A methionine flanked by leucines and an isoleucine lay at the heart of the binding site on the tail assembly chaperone from Aurunvirus. Its partner was a 70-residue minibinder whose two helices met this largely helical surface. All structures and binding outcomes here came from computational prediction, and none was tested in an assay.

Target sequence: MATSKMTRSSVEETAAAEVNNGFDFGEPEVVPVEIATGKFLYLKEPCADDLMAIAAINDDQKLTEIEATLQTICILHSPEVGGKKLSMRDAKRLTARHLKKIGEAMSVLLGSDE

Starting binder: SSETERIRIYLRTLLQMYPIAAEDYERVRRRRAARGGEEDEEEDEEELEELESILREFRPLIERAERKLQ

Predicted structure:
């Protein structure tokens, strides 16, 4: 019986309800990593889904340890609005300088206390 | 615990970043040896010094993470 008619108002309310209806745990902490002058990657505090994805990557017998590590970095990457998510192809281009800065940022994000 | 799992992930990641960085060092070292020319020698020397410093800085990060897991 329900008509196929969903008014624009009803669609907007549903979309707004979906946006507002989720639990608000706040934004994840992010740490900027300056990969070049004025160019940043942002790494985020992992949520439970991120940790589960990382665990699955670390258990994947088809991945080398290096591939698992780079995929972990990709999971932690938080693109800017309108920005591109770091891909494995892009992650494979990370240099030692980039990795050192990423390692420092991960110390902040993963709870390695000093 | 969740903190322990995060530190394990961090340690594993550091341990795998180190050989990636070491390969960059070896690539520059081989490039410098193959060139032998003065034109790029100073630039290569500075890059090697930076890479050596980077490799050295990974060690305390790794050691700290290992201590947290003990």
């Amino acid at each position: 019986m329900a008509t196929s008619k969903m008014t624009r108002s009803s669609v907007e309310e549903t979309a707004a309800a979906e946006v507002n209806n989720g639990f608000d745990f706040g934004e994840p902490e992010v740490v900027p990593v300056e990969i070049a002058t004025g160019k940043f990657l942002y790494l985020k505090e992992p949520c439970a889904d991120d940790l589960m994805a990382i665990a699955a990557i670390n258990d994947d017998q088809k991945l080398t340890e290096i591939e698992a590590t780079l995929q972990t970095i990709c999971i932690l990457h938080s693109p800017e609005v309108g920005g591109k998510k770091l891909s494995m192809r892009d992650a494979k281009r990370l240099t030692a300088r980039h990795l050192k800065k990423i390692g420092e940022a991960m110390s902040v994000l993963l709870g390695s206390d000093e | 615990s969740s903190e322990t799992e995060r530190i394990r992930i961090y340690l594993r990641t550091l341990l795998q970043m180190y050989p990636i960085a070491a390969e960059d060092y070896e690539r520059v070292r081989r490039r410098r040896a193959a060139r032998g020319g003065e034109e790029d020698e100073e630039e290569d020397e500075e890059e090697l010094e930076e890479l050596e410093s980077i490799l050295r800085e990974f060690r305390p990060l790794i050691e700290r993470a290992e201590r947290k897991l003990q």

At the start, the binder's first helix ran across the nonpolar patch around target M106, L110 and L99, and also reached target E45, N58 and E65. Its second helix lay against target A96, R97 and K100. A script chose the substitutions, and each trial was built on and compared with the best binder so far, called the working design.

Trial 1 made the binder substitutions R12L and E50K, and the predicted bond with the target was far weaker. R12 had hydrogen-bonded to target N58, which a leucine side chain cannot do. E50 had formed a salt bridge with target R97, where lysine would bring like charges together. Either could have mattered, but the variant could not be placed reliably on the target.

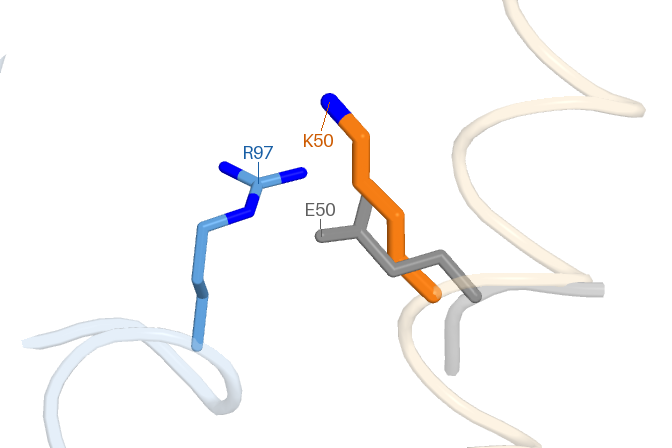
E50K near target R97, overlaid on the earlier design's pose, with the old side chain gray, the new one orange and target residues blue. Only one of the repeated predictions is pictured each time, with dashes for its possible hydrogen bonds; the text follows the consensus of the predictions, so the two can differ.

Trial 2 combined E3T, Q16K, I54Y and E57W, and in silico affinity declined steeply. Binder Q16 had hydrogen-bonded to target E65, binder I54 had rested against target A96, R97 and K100, and E57 had paired with that lysine. E3 had no steady contact. No dependable pose emerged, so crowding by the aromatic rings and loss of the salt bridge remained only possible causes.

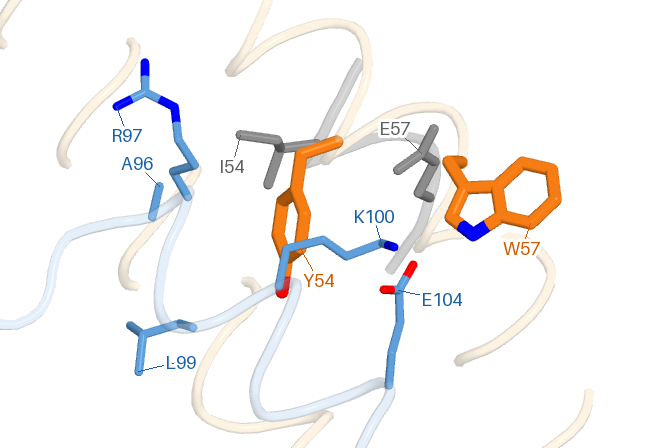
I54Y and E57W, overlaid on the earlier design's pose, near target A96, R97 and K100.

In trial 3, with Q16R and R59Q, predicted affinity rose sharply. Binder Q16's hydrogen bond to target E65 gave way to a salt bridge from R16, which also hydrogen-bonded to target N58 and stayed against T69. Arginine's long reach and multiple donors plausibly suited this polar edge. Position 59 had no steady contact either way, making R16 the likelier cause, though it was not tested alone. Both substitutions entered the working design.

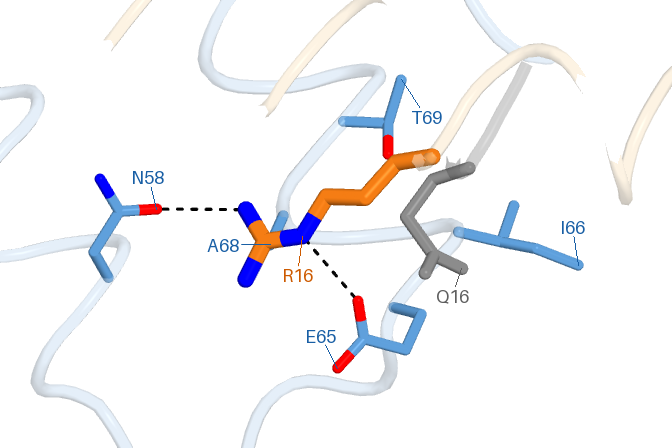
Q16R with target N58, E65 and T69.

Trial 4, R6K with Y10F, was classed by prediction as strongly affinity-reducing. Binder R6 had formed a salt bridge with target E45, and Y10 had lain against target M106, L109 and L110. The variant had no reliable pose. Since the substitutions preserved the charge and the ring respectively, the old contacts did not explain so large a drop.

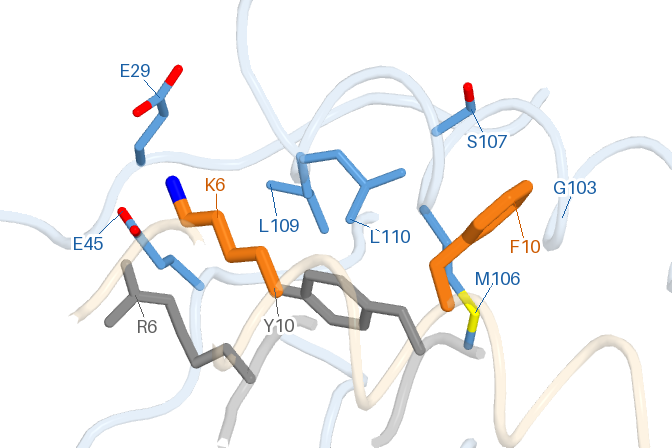
R6K and Y10F, overlaid on the earlier design's pose, near target E45, M106, L109 and L110.

With R16H and I20A in trial 5, the modelled bond was much weaker, and the binder's placement was uncertain. Histidine, short and mostly neutral, was probably a poor replacement for R16 at target N58 and E65. Alanine also removed most of the side chain with which I20 had covered target I66, T69 and L99.

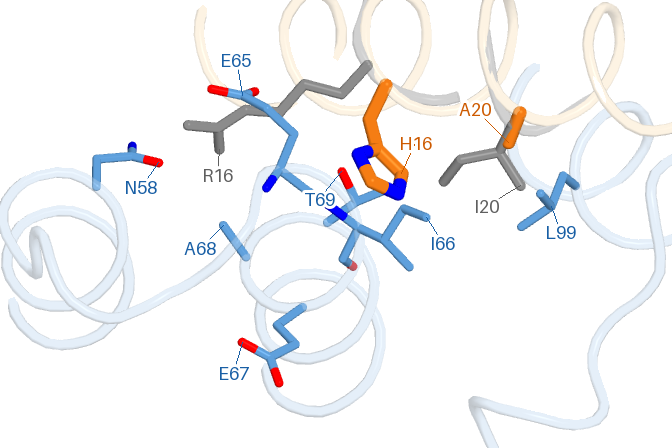
R16H and I20A, overlaid on the earlier design's pose, near target N58, E65, I66 and L99.

Trial 6 introduced L14F and M17F, and computed affinity dropped far below the working design's. Binder L14 had sat against target G103, and M17 against target L99 and I102. Glycine lets a neighboring helix approach closely, so rigid rings may not have fitted here, although there was no trustworthy pose to confirm it.

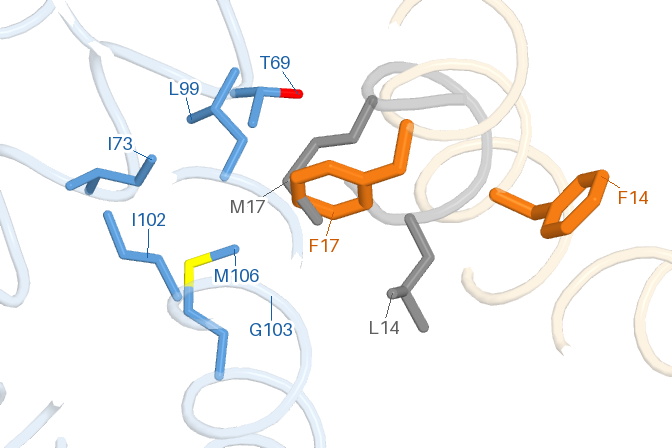
L14F and M17F with target L99, I102 and G103.

When the binder carried R6K and P19R in trial 7, its predicted affinity rose. K6 kept the arginine's salt bridge to target E45 and its contact with P46. P19 had made no steady contact, whereas R19 formed a salt bridge with target E65 as binder R16 lost its own. Removing a helical proline may also have steadied the binder. Both were carried forward, showing that R6K could be tolerated despite trial 4.

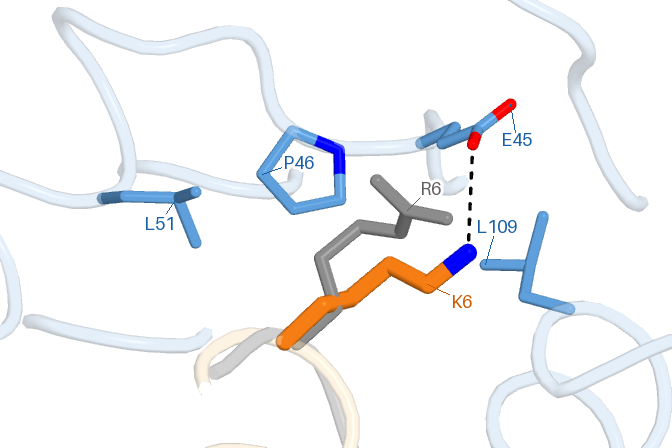
R6K with target E45 and P46.

Trial 8 paired R16K with A65R and was predicted to be strongly affinity-reducing, leaving no credible pose. Lysine kept the charge at binder position 16 but may not have reproduced arginine's hydrogen bond to target N58. Binder A65 had only grazed target L110, and a large charged side chain may have been unwelcome beside that leucine.

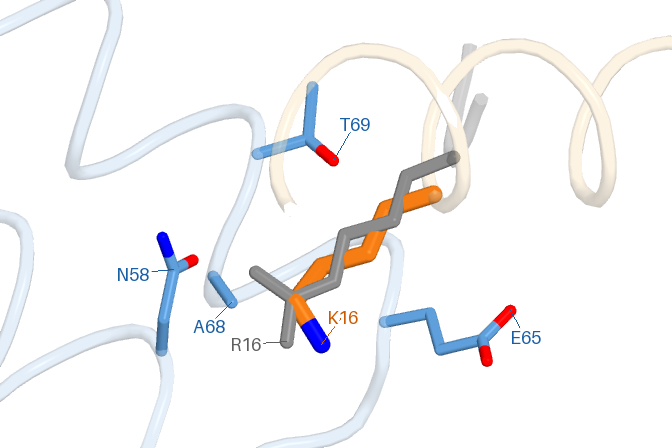
R16K with target N58 and E65.

In trial 9, L14I and K68E gave a far weaker predicted bond. Binder L14 had touched target G103, while I14 touched M106 instead. K68 had hydrogen-bonded to the backbone of target L110 and S112, but glutamate made no steady contact, and binder R64 lost its bond to the target S107 backbone. Backbone carbonyls at the end of a helix favor positive donors, so the charge reversal was a plausible contributor.

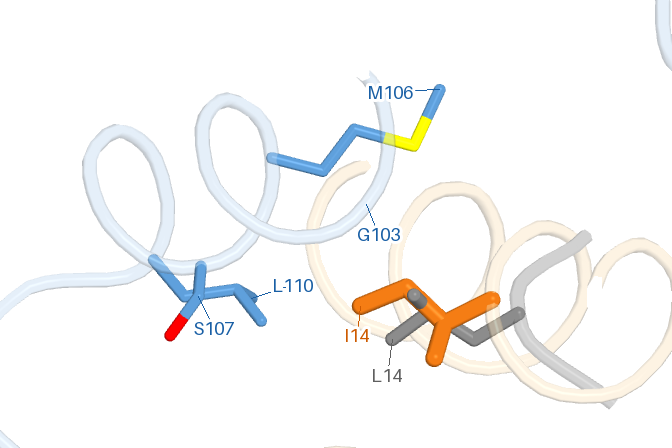
L14I with target G103 and M106.

Trial 10 tested F58Y and R64V, and affinity declined in silico. Binder F58 had rested on target L99 and K100, and tyrosine added hydrogen bonds to their backbone while losing the nonpolar contact with L99. R64 had hydrogen-bonded to target S107 and G111 and formed a salt bridge with D113. Valine did none of this, a loss that may have outweighed the tyrosine's new bonds.

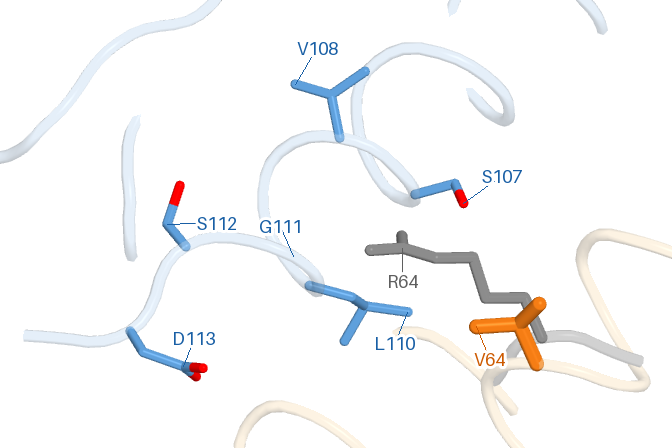
R64V with target S107, G111 and D113.

With Y10R and R64S in trial 11, predicted affinity held steady. Binder S64 kept only a hydrogen bond to target D113. R10, however, stayed against target M106 and L110 as tyrosine had, bonded to the backbone of S107, L110 and G111, and paired with D113. It seemed to take over R64's role from the other helix. Neither substitution was kept.

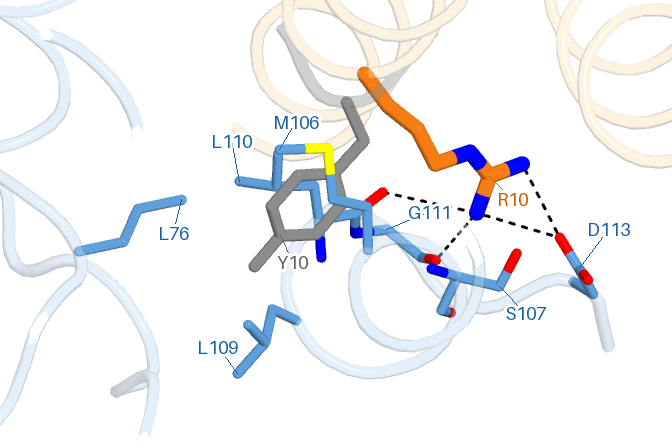
Y10R with target M106, S107, L110, G111 and D113.

Trial 12, I7R with I20N, came out as affinity-neutral in the prediction. Binder I7 had leaned on target L110, which arginine only brushed. N20 retained I20's contact with target I66 but lost T69 and L99. New contacts from binder K6 and Y10 may have compensated, and the working design stayed unchanged.

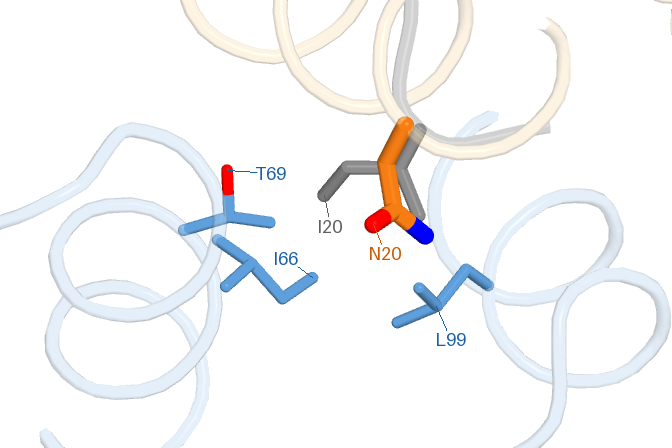
I20N with target I66, T69 and L99.

In trial 13, the I7F and T13M variant was predicted to bind about as strongly as the working design. Binder F7 touched target L110 just as isoleucine had. T13 had touched target M106, and the longer methionine also reached T69, T72 and I73. There was evidently room for it, but the extra contact brought no net gain, and neither substitution was adopted.

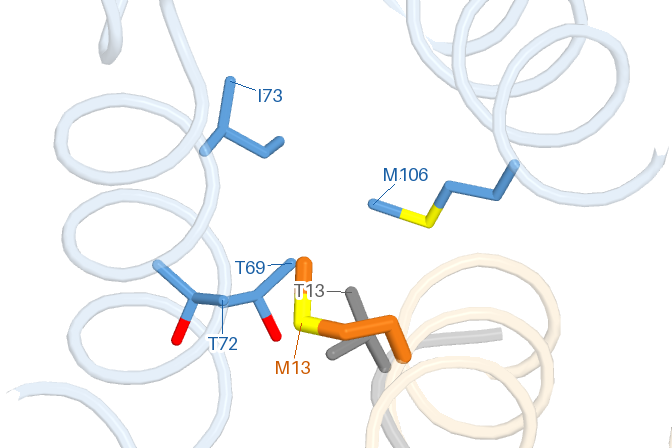
T13M with target T69, T72, I73 and M106.

Trial 14 brought together R16H, E50K, I54A and F58L, and computed affinity fell steeply. These put at risk R16's hydrogen bond to target N58 and E50's salt bridge to target R97. They also shrank binder I54 and F58, which had covered target A96, R97, L99 and K100. With the pose unresolved, no single change could be blamed.

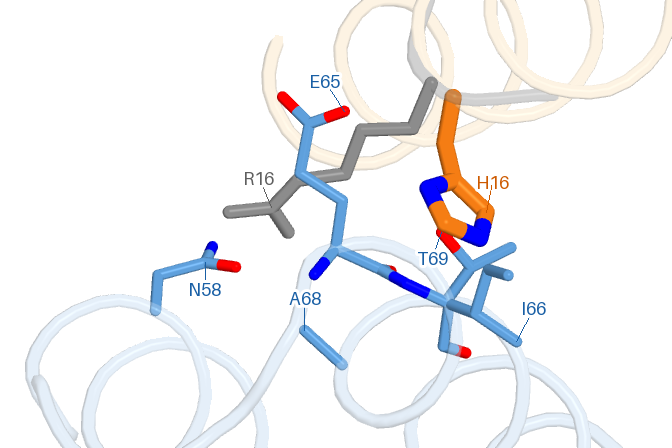
R16H, overlaid on the earlier design's pose, near target N58 and E65.

Given K6M, L14A, F58L and A65V in trial 15, the binder was expected to lose much of its affinity. Methionine could not keep K6's salt bridge to target E45. Smaller residues at binder positions 14 and 58 may have left gaps over target G103, L99 and K100, while valine added bulk near target L110. No reliable pose was available to check these ideas.

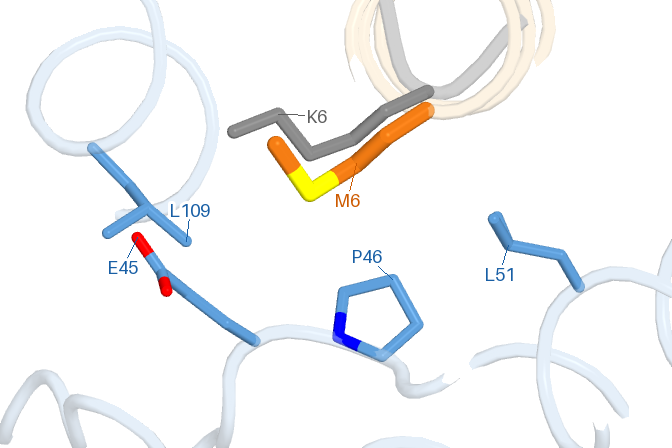
K6M with target E45 and P46.

Trial 16, F58M with R64A, was predicted to be affinity-reducing. Binder M58 kept phenylalanine's contact with target K100 but not L99, and A64 lost arginine's links to target S107, G111 and D113. This echoed trial 10 and suggested that the end of this target helix needed a polar partner, although position 58 had changed both times.

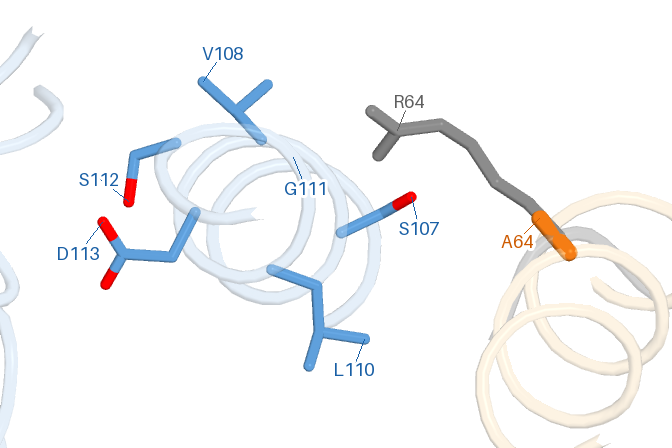
R64A with target S107, G111 and D113.

With R19Y and E57D in trial 17, the modelled bond was about as strong as before. Binder Y19 lost arginine's salt bridge to target E65, but R16 regained its own, suggesting that either arginine could serve. D57 preserved the salt bridge to target K100, along with the like-charge proximity to target E104. The pair was not carried forward.

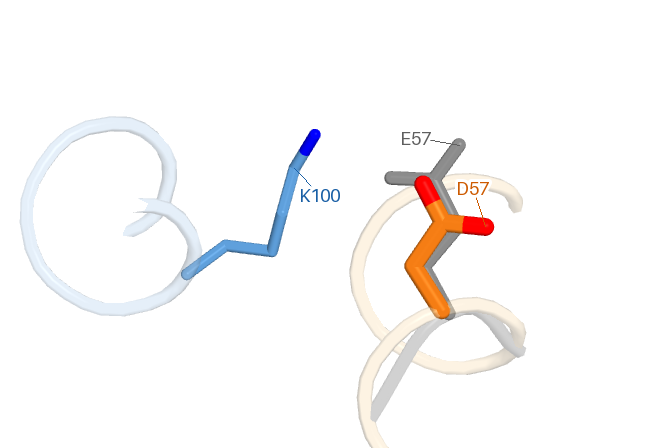
E57D with target K100.

Trial 18 combined E3M, L14I, R16S and F58H, and in silico affinity declined sharply, with no settled pose. Removing binder E3 should have eased repulsion from target E45. However, serine was probably too short to reach target N58 as R16 had, and the other changes reshaped the side chains against target G103, L99 and K100.

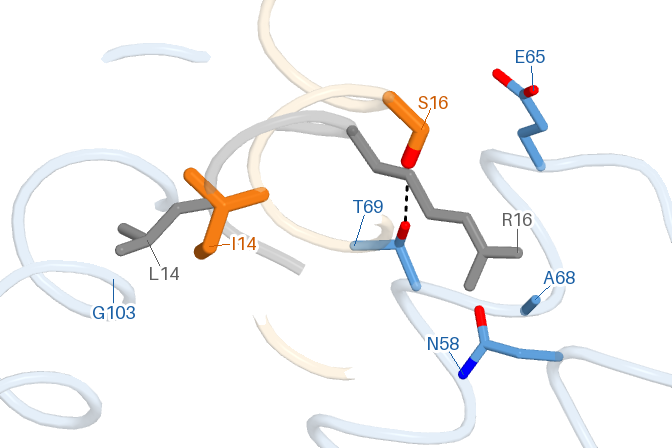
R16S and L14I with target N58, E65 and G103.

In trial 19, with S2L, I9A, Y10F and R64K, predicted affinity rose. Binder S2 had scarcely met target L51, whereas L2 rested against both A48 and L51. A9 gave up most of I9's contact with target L51 and I54. F10 kept the tyrosine's neighbors and added target P46 and L76, perhaps settling deeper without the hydroxyl. K64 preserved the hydrogen bonds to target S107 and G111 and touched D113 without the salt bridge.

All four were kept, and none could be credited alone. Y10F and R6K now coexisted despite their poor showing in trial 4, so their effect apparently depended on the rest of the binder.

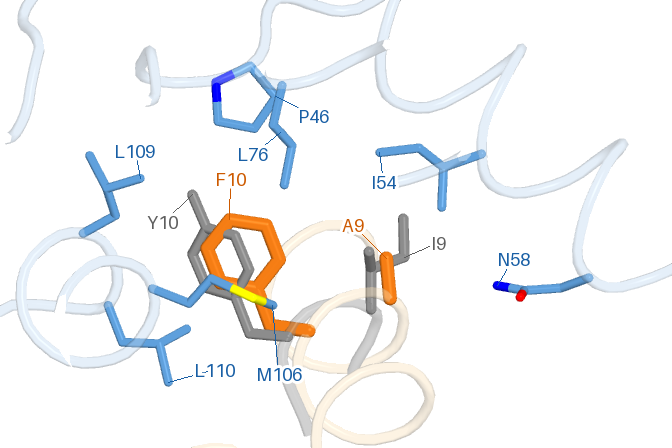
Y10F and I9A with target P46, I54, L76, M106 and L110.

That variant was the best overall, with a confidently modelled interface and far better predicted binding than the start. It carried S2L, R6K, I9A, Y10F, Q16R, P19R, R59Q and R64K.

Final binder: SLETEKIRAFLRTLLRMYRIAAEDYERVRRRRAARGGEEDEEEDEEELEELESILREFQPLIEKAERKLQ

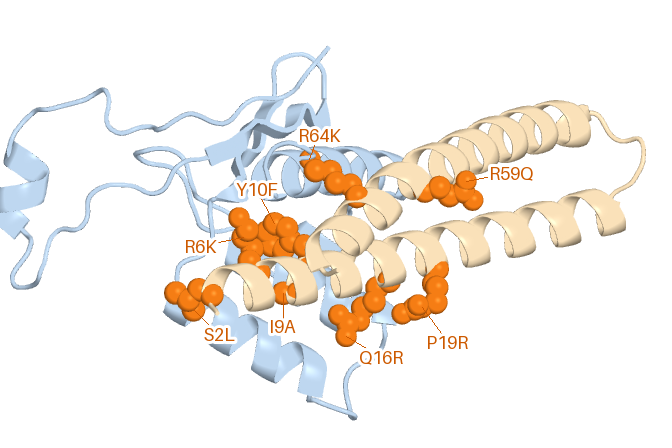
The final complex, with the target pale blue, the binder pale orange and side chains that differ from the start as orange spheres.

The predictions favored a nonpolar center, with binder F10 against target L76, M106, L109 and L110, L14 over target G103, M17 against target L99 and I102, and binder I54 and F58 around target K100. Around it, they favored a positive residue at binder position 6 for target E45, arginine at 16 for target N58 and E65, and acids at 50 and 57 for target R97 and K100. Long positive donors at binder positions 64 and 68 suited the target's S107 to D113 stretch.

Binder positions 7, 13, 19 and 20 accepted some variety. The predictions disfavored every variant that replaced L14, R16 or F58, reversed the charge at 50 or 68, or left 64 nonpolar. Those changes always came with others, so they marked risks to avoid without establishing individual causes.